# A minibinder for the BTB domain of human zinc finger protein 131

Target sequence: TDITLIVDGHHFKAHKAVLAACSKFFYKFFQEFTQEPLVEIEGVSKMAFRHLIEFTYTAKLMIQG

Starting binder: SSRLERLRELVEAMQEILDEFEESLEENPEIYEAIKEIIEDFREVLEEAEEALEEGDEETAIRIFMEEVMEKVGELLEALIRN

The predicted pose of the binder on its target:
Amino acid sequence: TDITLIVDGHHFKAHKAVLAACSKFFYKFFQEFTQEPLVEIEGVSKMAFRHLIEFTYTAKLMIQG
Amino acid sequence: SSRLERLRELVEAMQEILDEFEESLEENPEIYEAIKEIIEDFREVLEEAEEALEEGDEETAIRIFMEEVMEKVGELLEALIRN
């Protein structure tokens, strides 16, 4: 993992490549802020966000498999 | 097929995730209004994937996941950061 996301006061470790693959925003964000270690997200529960991230990884593995 | 069943499970899982997001955002109506259309569009994409899966059209379902579902995930994440 090479980035930490802060959601509802909790830290989630993730991979920039996975996020960039699903989001033009993250692709551009990481180009502009290549050394930014933390991104904070508000207004959503830790559980909802965790499940979304886990879905992204699971879908990638299943499709690539 | 096992792959078709796994894709169906992913569609169901995402529907549940969207439900969790809507519940999580009930206390934040301004944020919900900002992403409401994205959630609605996401559910439409998931319905298209589900329909392809019901017809056994695995190739179409995979294309929808690769091109549309993953794009909606990114849009949702972007909207959450921008609020």

Every structure here, and the effect of every sequence change, is computed rather than measured.

## Around the binder's first helix

We begin with R3F in helix 1 and N28L in the following loop. Bearing these substitutions, the binder is predicted to bind with about unchanged strength. It has no reliable placement on the target before or after, so there are no contacts to interpret, and we keep the starting sequence as our working design.

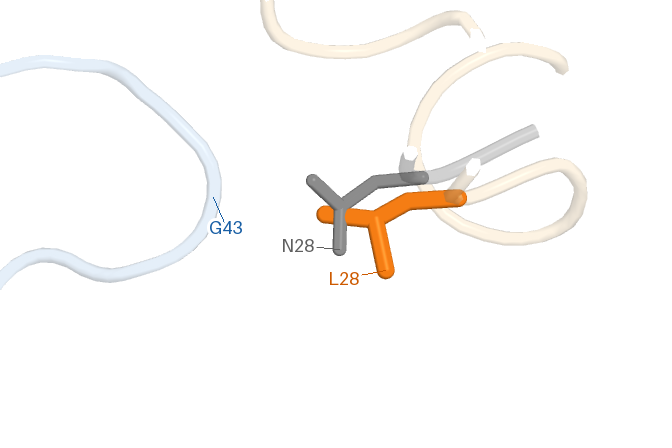
N28L near target G43, with the old side chain in gray, the new one in orange and the target in blue. In every panel, a dashed line is a polar contact in that particular model; the text follows the consensus of the predictions, so the two can differ.

Step two pairs M14F in helix 1 with G74T in helix 3. Incorporating them is not expected to alter affinity much. We now see F14 against target L52 and F55, and T74 against target F25, but these contacts bring no clear gain. Neither substitution stays.

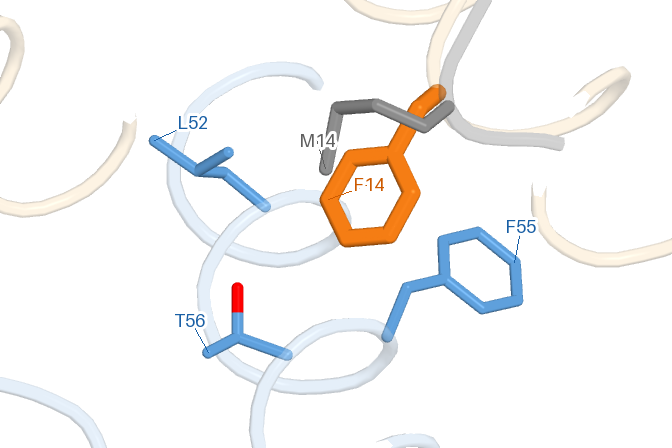
M14F with target L52, F55 and T56.

Next is I31K, in helix 2. This binder should bind more avidly than the working design. Where isoleucine had no dependable position, lysine lies along target E42 and G43 and hydrogen-bonds to the E42 backbone. A flexible, positive side chain plausibly suits this acidic loop. We carry I31K forward.

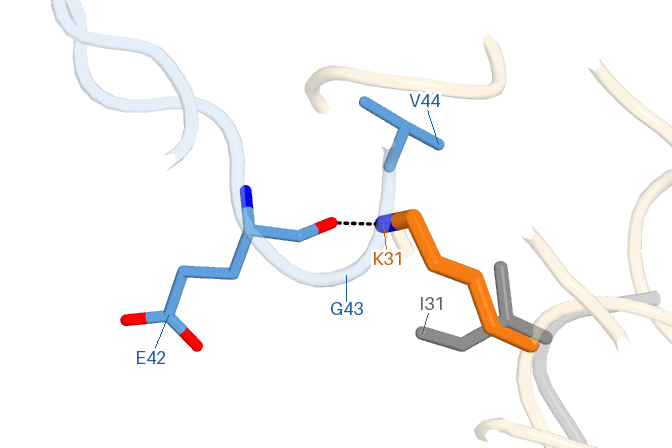
I31K with target E42, G43 and V44.

Step four makes F21L and S24P, both in helix 1, and the prediction classes the pair as affinity-reducing. F21 was resting on target V44, A48 and L52, while S24 hydrogen-bonded to the backbone of target S45. Now the placement becomes uncertain again. Leucine offers less surface, and proline lacks the hydroxyl and can distort a helix, so either could be responsible. We discard both.

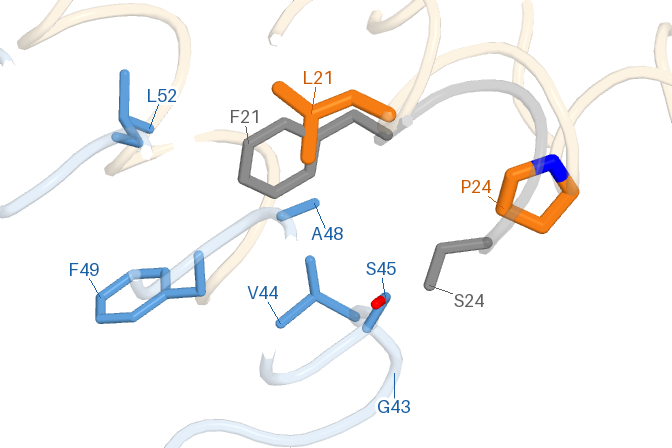
F21L and S24P with target G43, V44, S45, A48, F49 and L52.

## Helix 3, the tail and the neighboring helix 1 face

Now take L77I in helix 3 and R82K in the tail. With these, the modelled binder appears to bind far more tightly. L77 touched target F26, F49 and L52; isoleucine, branching closer to the backbone, meets S23, F26 and L52 in the same largely hydrophobic hollow. Position 82 leaves target F25 for E40 and E42, forming a backbone-to-backbone hydrogen bond with E40.

Elsewhere, binder R3 bonds to the backbone of target I63, and K31 loses its bond to E42. We cannot divide the credit between the two substitutions, and both enter the working design.

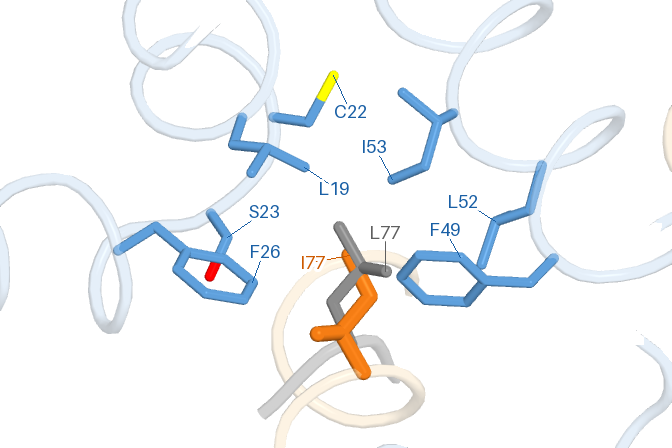
L77I with target L19, C22, S23, F26, F49, L52 and I53.

Step six is L10K, in helix 1. Bearing it, the binder is predicted to bind much less strongly. Leucine sat among target F55, A59 and M62. Lysine loses A59 and gains a hydrogen bond to target T58, which probably cannot repay the cost of putting a charge in a hydrophobic patch. We keep leucine.

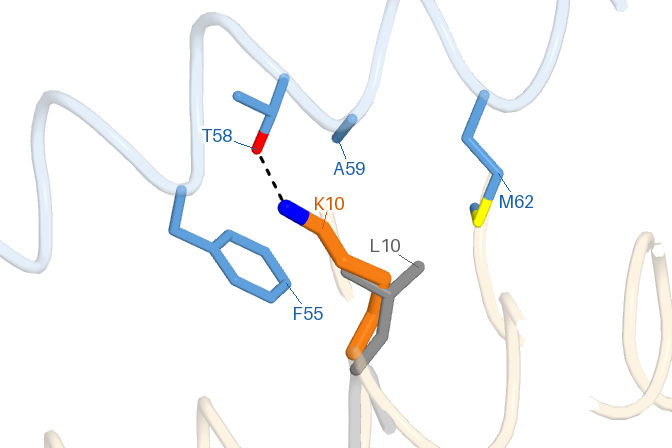
L10K with target F55, T58, A59 and M62.

Back in the tail, we try K82E. Incorporating it is expected to reduce affinity sharply. Lysine lay against target E40 and E42, whereas glutamate holds no stable contact, even through its backbone. The likely reason is repulsion between acids, pushing the tail off the target's strand. Lysine stays.

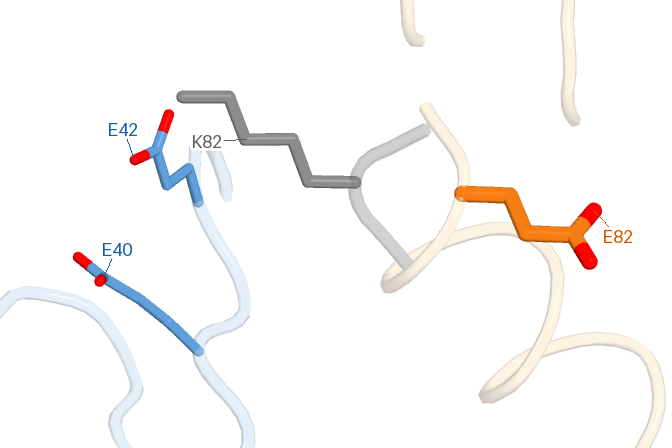
K82E with target E40 and E42.

Step eight combines E20F in helix 1 with E78A in helix 3. This binder should bind far less avidly than the working design. E20 hydrogen-bonded to target H51; phenylalanine touches H51 and A48 but cannot make that bond. Position 78 goes from no lasting contact to grazing target F25. The lost bond is a plausible cause, though this pair cannot isolate it. We drop both.

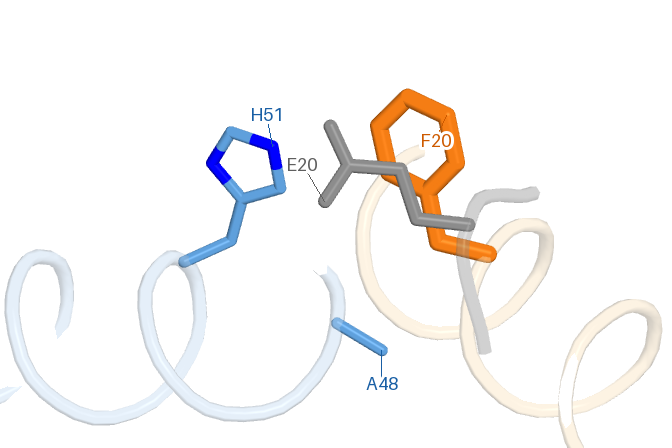
E20F with target A48 and H51.

Then comes I77G, which the prediction classes as strongly affinity-reducing. Isoleucine nestled against target S23, F26 and L52, and with glycine the binder no longer has a reliable placement. Removing the side chain presumably empties the hollow and may also loosen helix 3. We retain isoleucine.

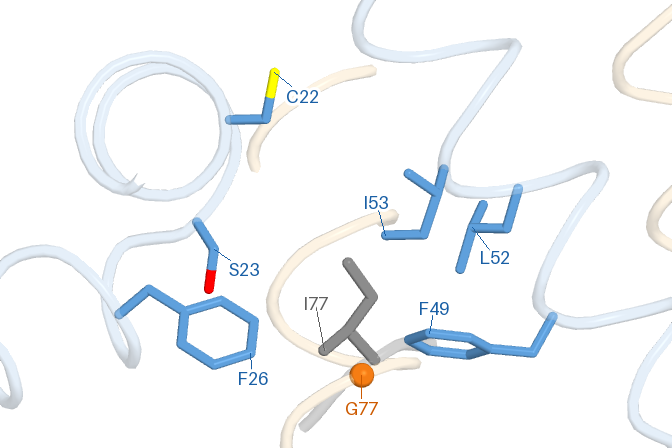
I77G with target C22, S23, F26, F49, L52 and I53.

## Beside the target's I41 to S45 stretch

Step ten brings M14L in helix 1 and L80H in helix 3. With them, the modelled binder appears to bind less tightly. M14 reached target L52 and F55, while leucine reaches only F55. Histidine keeps position 80's backbone bond to target E42 and its contact with V44, but trades I41 for G43. Both changes give up hydrophobic contact, and neither is kept.

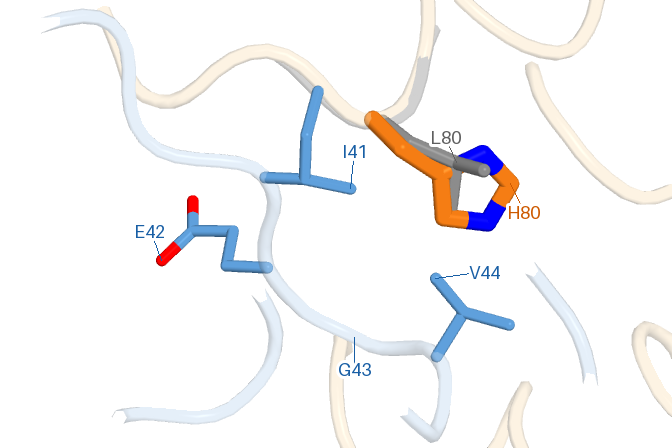
L80H with target I41, E42, G43 and V44.

We try L80H again, now with S24E in helix 1. Bearing this pair, the binder is predicted to bind about as strongly as the working design. Histidine behaves as before. Glutamate preserves serine's bond to the backbone of target S45 and adds one to its side chain. Either histidine costs little or glutamate compensates; we cannot tell which. The working design stands.

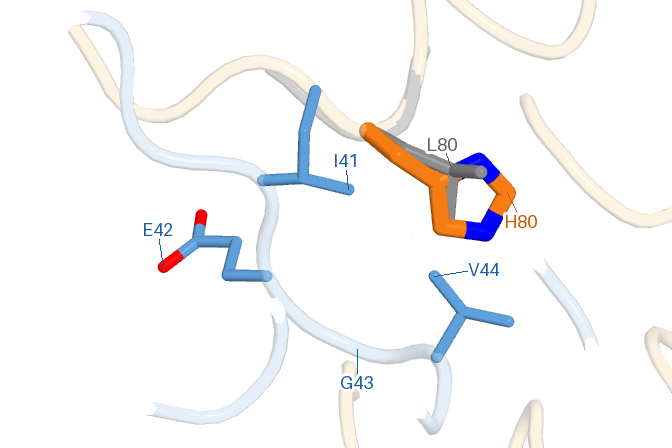
L80H, made here alongside S24E, with target I41, E42, G43 and V44.

## Along the target's helical surface

Step twelve joins L10K with I77M. Incorporating both is expected to lower affinity greatly. Lysine again exchanges target A59 for T58, while methionine keeps target F26 and L52 and reaches L19 instead of S23. Since L10K alone already carries a large predicted loss, we learn little about methionine. We take neither.

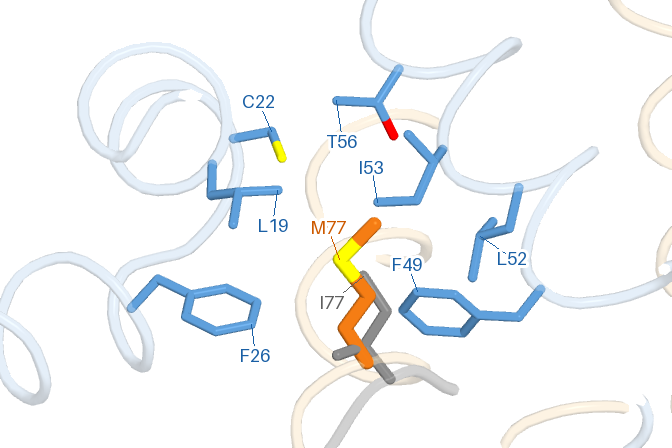
I77M with target L19, C22, F26, F49, L52, I53 and T56.

Next are R6M in helix 1 and E51R in helix 2. This binder should bind more avidly than the working design. Methionine touches target M62, as arginine did, and may be a better partner for that nonpolar residue. Binder position 51 has no stable target contact in either form. Binder L10 gains target I63, E20 settles against target A48 and H51, and M14 loses target L52. The contacts do not single out a cause, and we carry both forward.

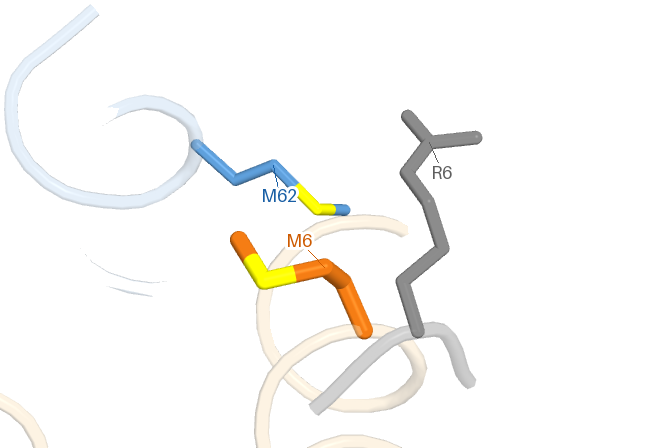
R6M with target M62.

Step fourteen makes L7Y and I17L in helix 1, a pair predicted to be affinity-reducing. Position 7 still touches target I63, and position 17 still touches H51, L52 and F55, so their own contacts do not explain the loss. A small shift of the helix might, since binder R3 loses its bond to target I63 and F21 loses target F49. We set both aside.

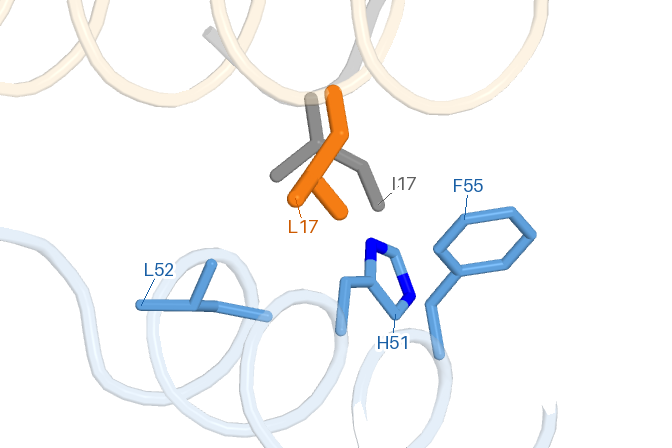
I17L with target H51, L52 and F55.

Now we combine L10K with M14L. With these, the modelled binder appears to bind far less tightly. Position 10 gives up target A59 and I63 for M62 and the hydrogen bond to T58, while position 14 stays on target F55. This fits the earlier cost of lysine here, although M14L may contribute. Neither is adopted.

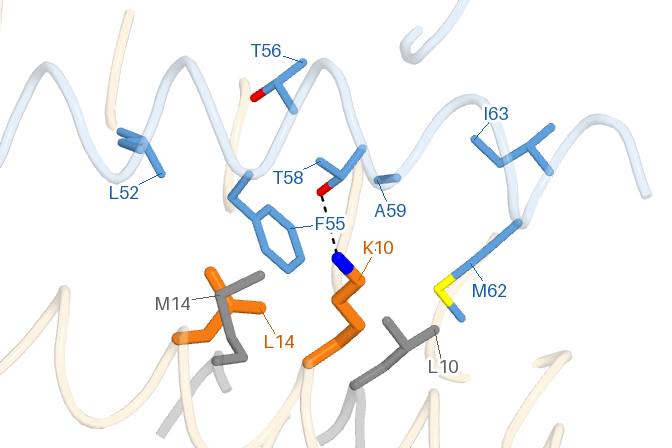
L10K and M14L with target L52, F55, T56, T58, A59, M62 and I63.

Step sixteen pairs E20M in helix 1 with M66A in helix 3. Bearing them, the binder is predicted to bind less strongly. M20 adds contact with target M47 but loses the hydrogen bond to H51. M66 spanned target K60, I63 and Q64, whereas alanine reaches only I63. Either loss could matter, and we keep the original residues.

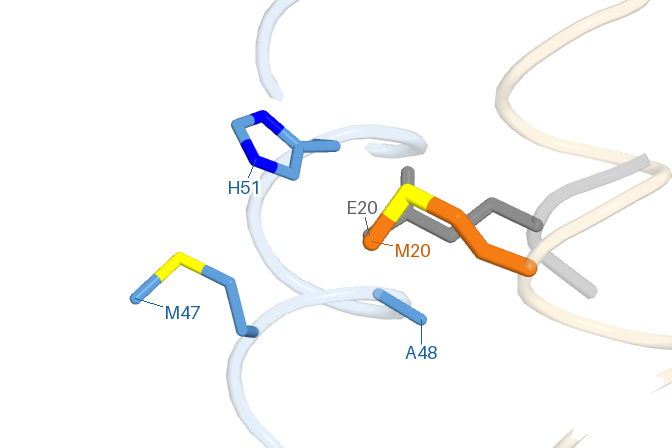
E20M with target M47, A48 and H51.

## What this target wants

Our best design carries R6M, I31K, E51R, L77I and R82K. It has a confidently modelled interface and is predicted to bind far better than the start.

Final binder: SSRLEMLRELVEAMQEILDEFEESLEENPEKYEAIKEIIEDFREVLEEAERALEEGDEETAIRIFMEEVMEKVGELIEALIKN

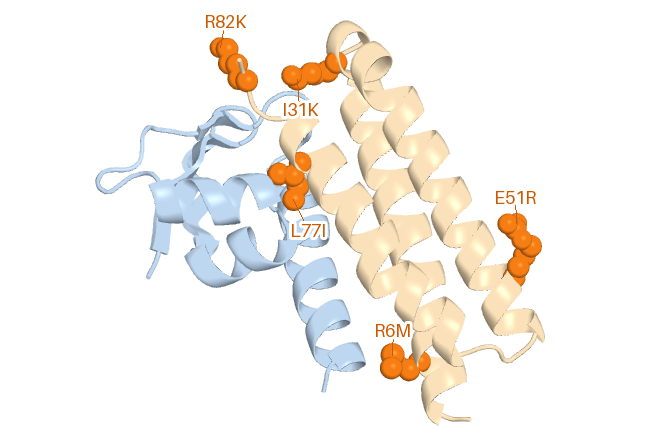
The final complex, with the target in pale blue, the binder in pale orange and side chains that differ from the start as orange spheres.

The predictions favor a hydrophobic face built from helices 1 and 3. Binder I77 fills the hollow around target F26, F49 and L52, and L10 covers target F55, A59 and I63; these two have the clearest support from single substitutions. Binder M14, I17, F21 and M66 extend that face, though they were only changed in pairs.

At the rim, the predictions favor lysines at binder positions 31 and 82, near the target's acidic E40 and E42, with the backbones of L80 and K82 bonding to that stretch. They also lean toward hydrogen-bonding side chains at binder position 20, for target H51, and position 24, for target S45.

They argue against lysine at binder position 10, glycine at 77 and glutamate at 82. As lysine at 10 illustrates, an extra hydrogen bond need not improve predicted binding when it comes at the expense of a hydrophobic fit.